# Mutating a minibinder against a fructose phosphotransferase

The target is protein-N(pi)-phosphohistidine--D-fructose phosphotransferase from Vibrionaceae, possibly a single domain of it.

Target sequence: MKVVAITACHTGIAHCYMAADRLVEAARTLNIQIKVETQGAMGIENKISEREFDSADHILLATEITPSESDRYAGKTLTITSVQEAINHPIALLKKFK

Starting binder: SKKKKVKKARKIIKKGMKLVKKLAKKLGKKKIEKQVEEELSEYIEQMFEEIEEEDDDDDEPLERLLNLVYKIFKNLIKLMAQ

All structures and binding outcomes here are computed predictions, and none has been measured.

## Candidate 1: E39D and Y43M

E39D with Y43M, both in binder helix 2, gives a better predicted binder. The starting design cannot be placed reliably on the target, but this one can. D39 hydrogen-bonds to target T11 and touches target H15, while M43 lies against target A14 and M18. The shorter acid and the flexible, nonpolar methionine may both fit better, though their contributions cannot be separated. This becomes the best design so far.

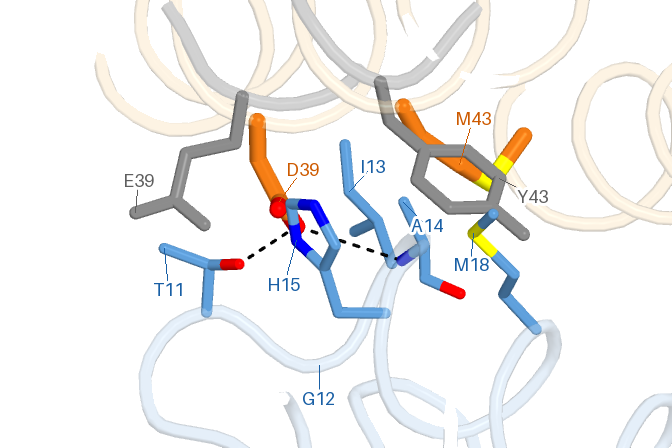
E39D and Y43M near target T11, A14, H15 and M18, with the old binder laid onto the new pose, old side chains gray, new ones orange and target residues blue. These views use one predicted model apiece and draw its polar contacts as dashes; only those that persist from model to model count as bonds in the text.

## Candidate 2: E50K and K78R

Combining E50K in helix 2 with K78R in helix 3 strongly disfavors predicted binding. Binder E50 forms a salt bridge with target R22, and binder K78 rests against target M42. The mutant has no reliable placement. Putting a positive charge beside R22 is a plausible cause, but R78 may contribute. Both mutations are dropped.

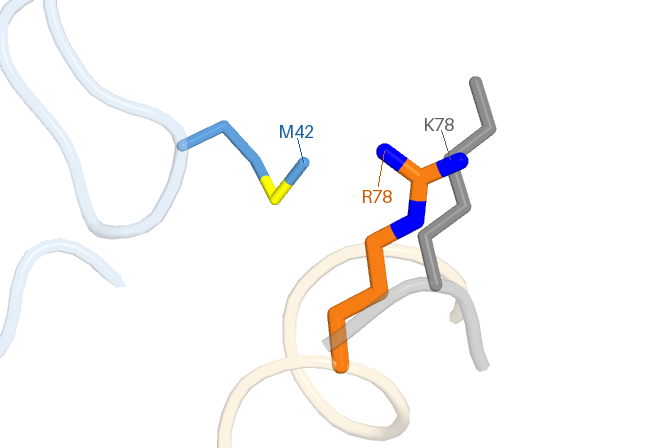
K78R beside target M42.

## Candidate 3: Q35I

Judged against the best design so far, Q35I in helix 2 diminishes predicted binding. Binder Q35 hydrogen-bonds to the backbone of target T11 and touches target I13. Isoleucine cannot make that bond, which this version of the binder may rely on, and the pose becomes uncertain. Q35 stays.

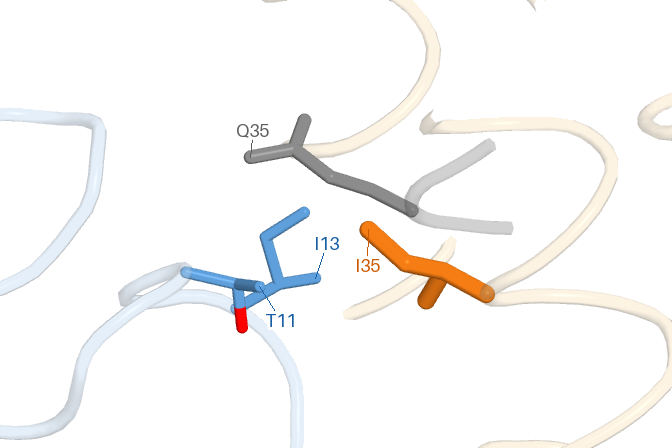
Q35I beside target T11 and I13.

## Candidate 4: N75K

N75K in helix 3 makes a worse predicted binder. Binder N75 sits against target M42, and with lysine there the complex is no longer modelled convincingly. The lost contact explains little, although the new charge may be unwelcome one helical turn from binder K71. The mutation is set aside.

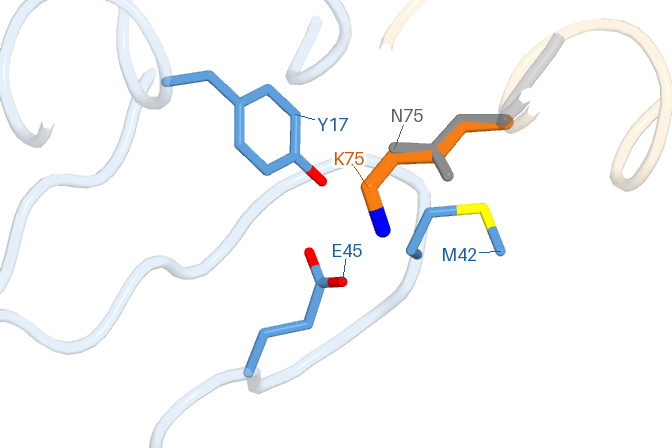
N75K near target Y17, M42 and E45, with the variant laid onto the earlier design's pose.

## Candidate 5: L40D and E42Q

The helix 2 pair L40D and E42Q disfavors binding in the prediction. Binder L40 only grazes target I13 and A14, and binder E42 grazes target H15. The mutant's position is unresolved. A charged aspartate probably suits that nonpolar patch poorly, but E42Q could share the blame. Neither is kept.

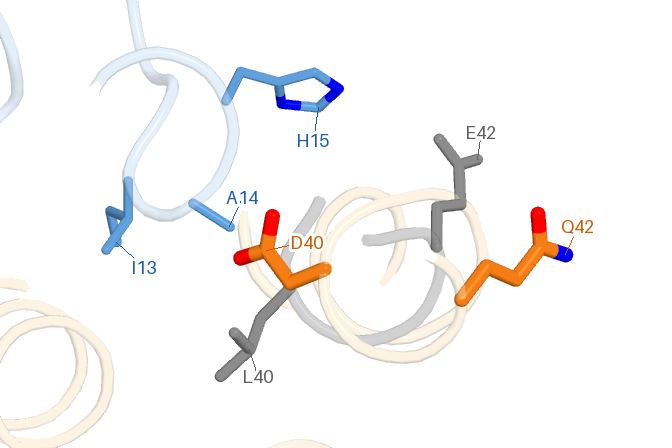
L40D and E42Q near target I13, A14 and H15.

## Candidate 6: E50D and L68F

Compared with the best design so far, E50D with L68F weakens predicted binding. Binder E50 pairs with target R22, and L68, in helix 3, leans on target Y17. No dependable pose survives. Aspartate keeps the charge but may fall short of R22, while phenylalanine may crowd Y17. Both are discarded.

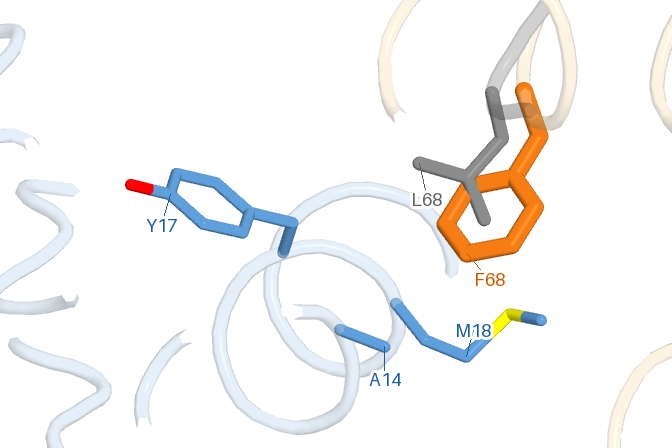
L68F near target A14, Y17 and M18.

## Candidate 7: R64Q and L68A

R64Q with L68A, both in helix 3, yields a much worse predicted binder. Binder R64 forms salt bridges with target D21 and E25 and hydrogen-bonds to the D21 backbone. Glutamine removes that charge, while alanine removes most of the side chain that binder L68 sets against target Y17. Either loss could explain the uncertain placement, and neither mutation is retained.

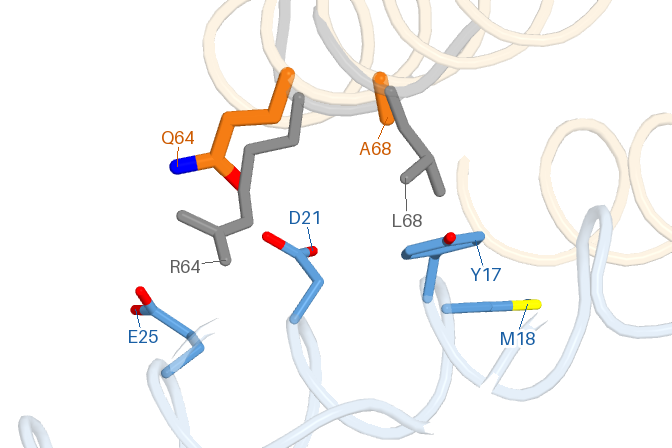
R64Q and L68A near target Y17, M18, D21 and E25, with the variant laid onto the earlier design's pose.

## Candidate 8: L40F and K71F

Introducing L40F in helix 2 and K71F in helix 3 favors predicted binding. Binder F40 settles against target A14, which leucine only brushed. Binder F71 meets target Y17, as lysine did, but offers an uncharged aromatic surface. Binder D39 also gains hydrogen bonds to the backbone of target I13 and H15, so the rings may together seat the binder more snugly. Both mutations carry forward.

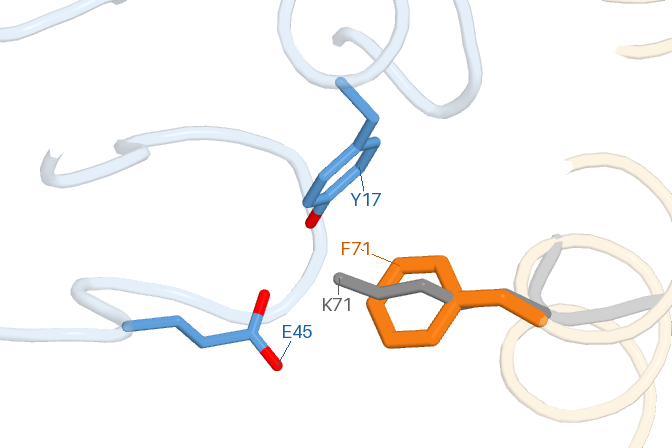
K71F beside target Y17 and E45.

## Candidate 9: M47Y

Against the best design so far, M47Y in helix 2 sharply reduces predicted binding. Like methionine, binder Y47 contacts target M18, and it even adds a hydrogen bond to target D21. However, binder L68 loses its contact with M18. The rigid ring may disturb neighboring packing at a cost the new bond cannot repay. M47 stays.

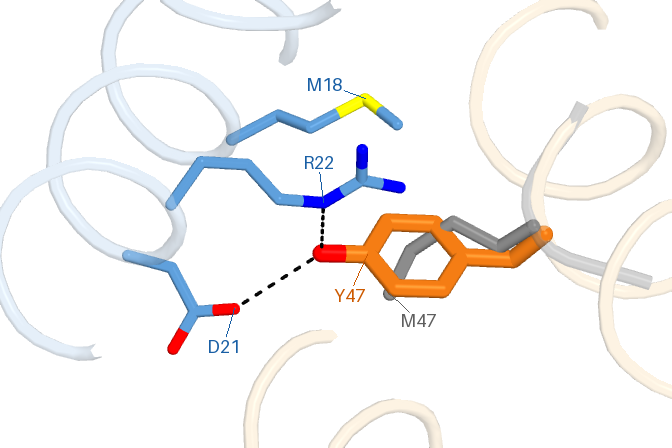
M47Y near target M18, D21 and R22.

## Candidate 10: Q46N

Q46N in helix 2 produces a far worse predicted binder. Binder Q46 lies along target M18 and hydrogen-bonds to target N88. Asparagine has the same amide on a side chain one carbon shorter, and the pose becomes unreliable. Reach therefore seems to matter here, and Q46 is kept.

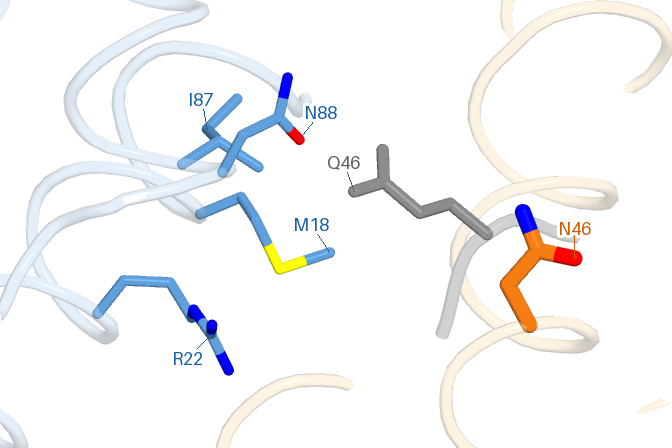
Q46N near target M18, R22, I87 and N88.

## Candidate 11: M43S

M43S in helix 2 strongly disfavors modelled binding. Binder M43 spans target A14 and M18. Small, polar serine probably leaves that nonpolar surface uncovered, and the binder can no longer be placed with confidence. The mutation is dropped.

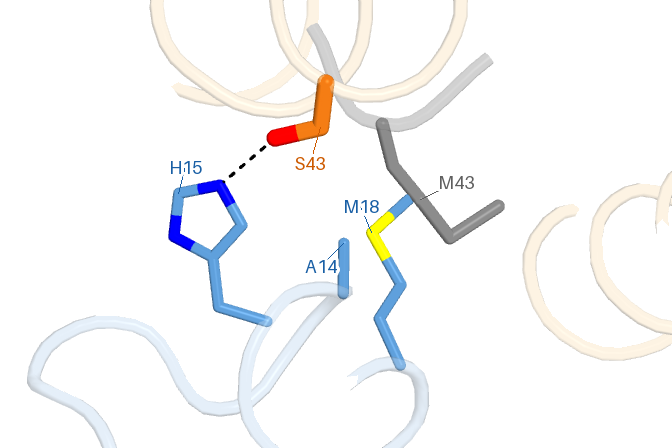
M43S near target A14, H15 and M18.

## Candidate 12: M47A and F71A

Relative to the best design so far, M47A with F71A greatly diminishes predicted binding. Binder M47 covers target M18 from helix 2, and binder F71 covers target Y17 from helix 3. With both trimmed to alanine, no clear pose emerges. Lost nonpolar contact is the likely reason, though each position's share is unknown. Both original side chains stay.

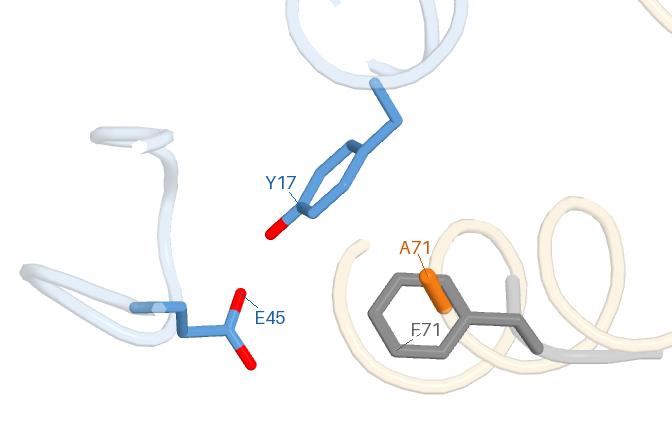
F71A beside target Y17 and E45.

## Candidate 13: Q35I

Q35I, now in a binder carrying F40 and F71, gives a better predicted binder. Binder I35 gives up the hydrogen bond to the target T11 backbone and only skims target T11, G12, I13 and A41. Other contacts shift. Binder I72 now touches target Y17, and binder N75 hydrogen-bonds to it. Binder D39 trades packing against target I13 and H15 for G12, and binder R64 loses its bond to the target D21 backbone.

The same mutation hurt in candidate 3. The added phenylalanines may hold the binder well enough that it can give up the Q35 bond and settle differently. I35 carries forward.

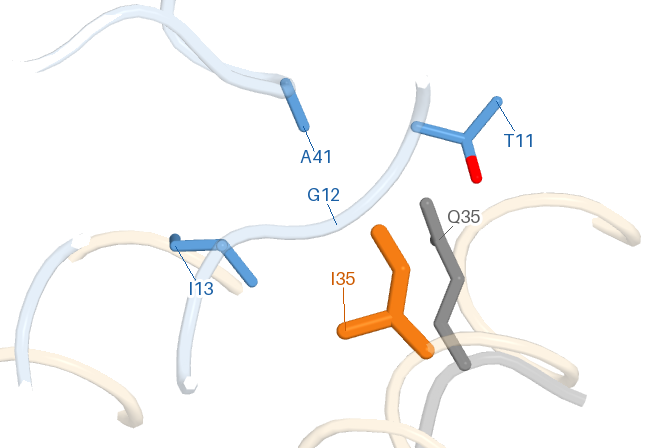
Q35I near target T11, G12, I13 and A41.

## Candidate 14: M43L and E50V

Pairing M43L with E50V in helix 2 heavily disfavors predicted binding. Valine cannot reproduce the salt bridge from binder E50 to target R22. Leucine stays nonpolar, but its branched shape may fit target A14 and M18 less well than methionine does. The placement becomes doubtful, with neither mutation singled out, and both are discarded.

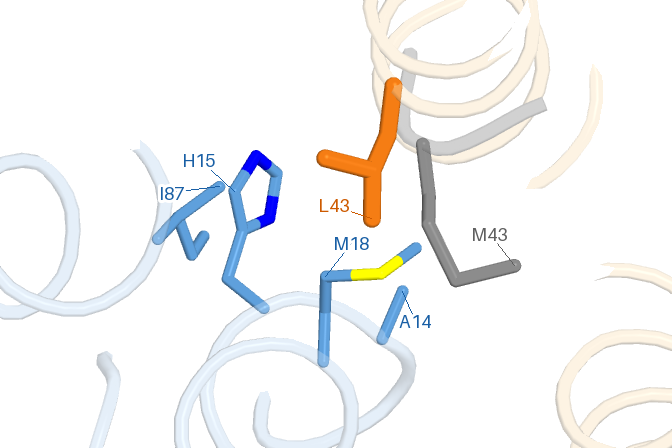
M43L near target A14, H15, M18 and I87.

## Candidate 15: N75K

Judged against the best design so far, N75K improves predicted binding. Binder N75 touches target I13 and M42 and hydrogen-bonds to target Y17. Lysine gives up that bond and the I13 contact, but stretches along Y17 and M42 to form a salt bridge with target E45.

Since candidate 4, the binder has acquired I35, F40 and F71. Replacing the nearby positive charge of K71, or shifting the pose, may be what lets lysine help now. K75 is kept.

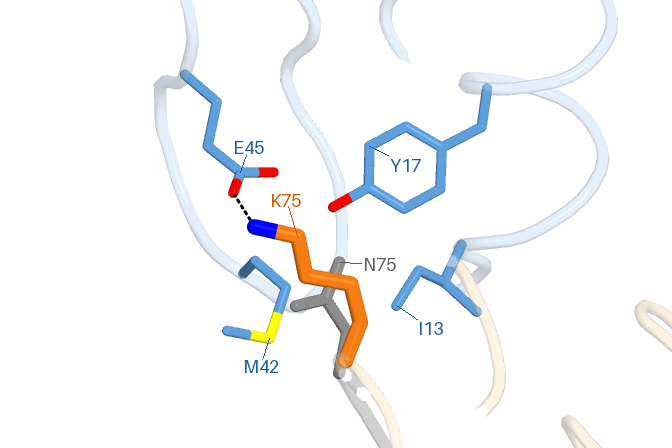
N75K near target I13, Y17, M42 and E45.

## Candidate 16: E50Q

E50Q in helix 2 makes a worse predicted binder. Binder Q50 still hydrogen-bonds to target R22, but the salt bridge is gone, and binder E60 moves close to the similarly charged target E25. Because glutamine and glutamate are nearly the same size, the result suggests that the charge itself matters. E50 stays.

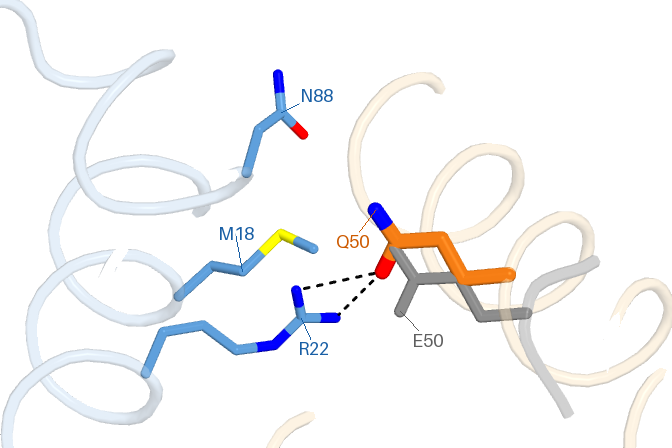
E50Q near target M18, R22 and N88.

## The final design

The best design overall is candidate 15, carrying Q35I, E39D, L40F, Y43M, K71F and N75K. It is predicted to bind far better than the starting design, with a confidently modelled interface.

Final binder: SKKKKVKKARKIIKKGMKLVKKLAKKLGKKKIEKIVEEDFSEMIEQMFEEIEEEDDDDDEPLERLLNLVYFIFKKLIKLMAQ

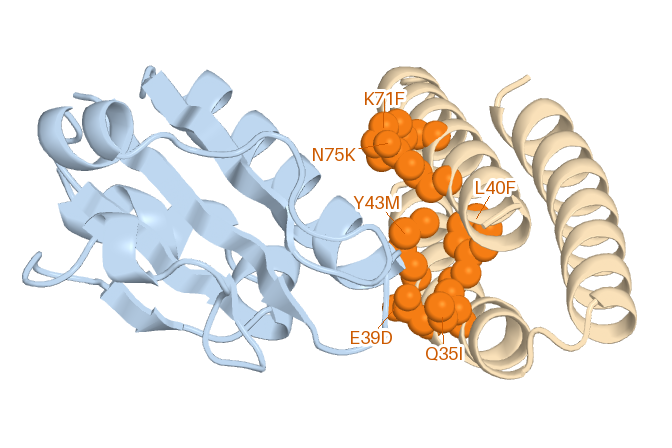
The whole final complex, with the target pale blue, the binder pale orange and side chains that differ from the start as orange spheres.

## What this target wants from a binder

The predictions favor nonpolar coverage of target A14, Y17 and M18, supplied by binder F40, M43 and M47 in helix 2 and L68, F71 and I72 in helix 3. Flexible methionine is preferred over serine at 43 and over tyrosine at 47. Further along helix 3, binder L76 meets target I13, and binder K78 and L79 meet target M42.

Around this patch, the predictions favor polar side chains with the right reach and charge. Binder D39 hydrogen-bonds to the backbone of target I13, A14 and H15, and binder Q46 reaches target N88. Salt bridges join binder E50 to target R22, binder R64 to target E25 and binder K75 to target E45, although R64 also sits near the positive target R28.

They argue against shortening Q46, neutralizing E50 and stripping back the nonpolar side chains. Evidence for positions 39, 40, 64, 68 and 71 is less direct, because they change only in pairs. Context matters too: I35 and K75 are favored only in binders that already carry F40 and F71.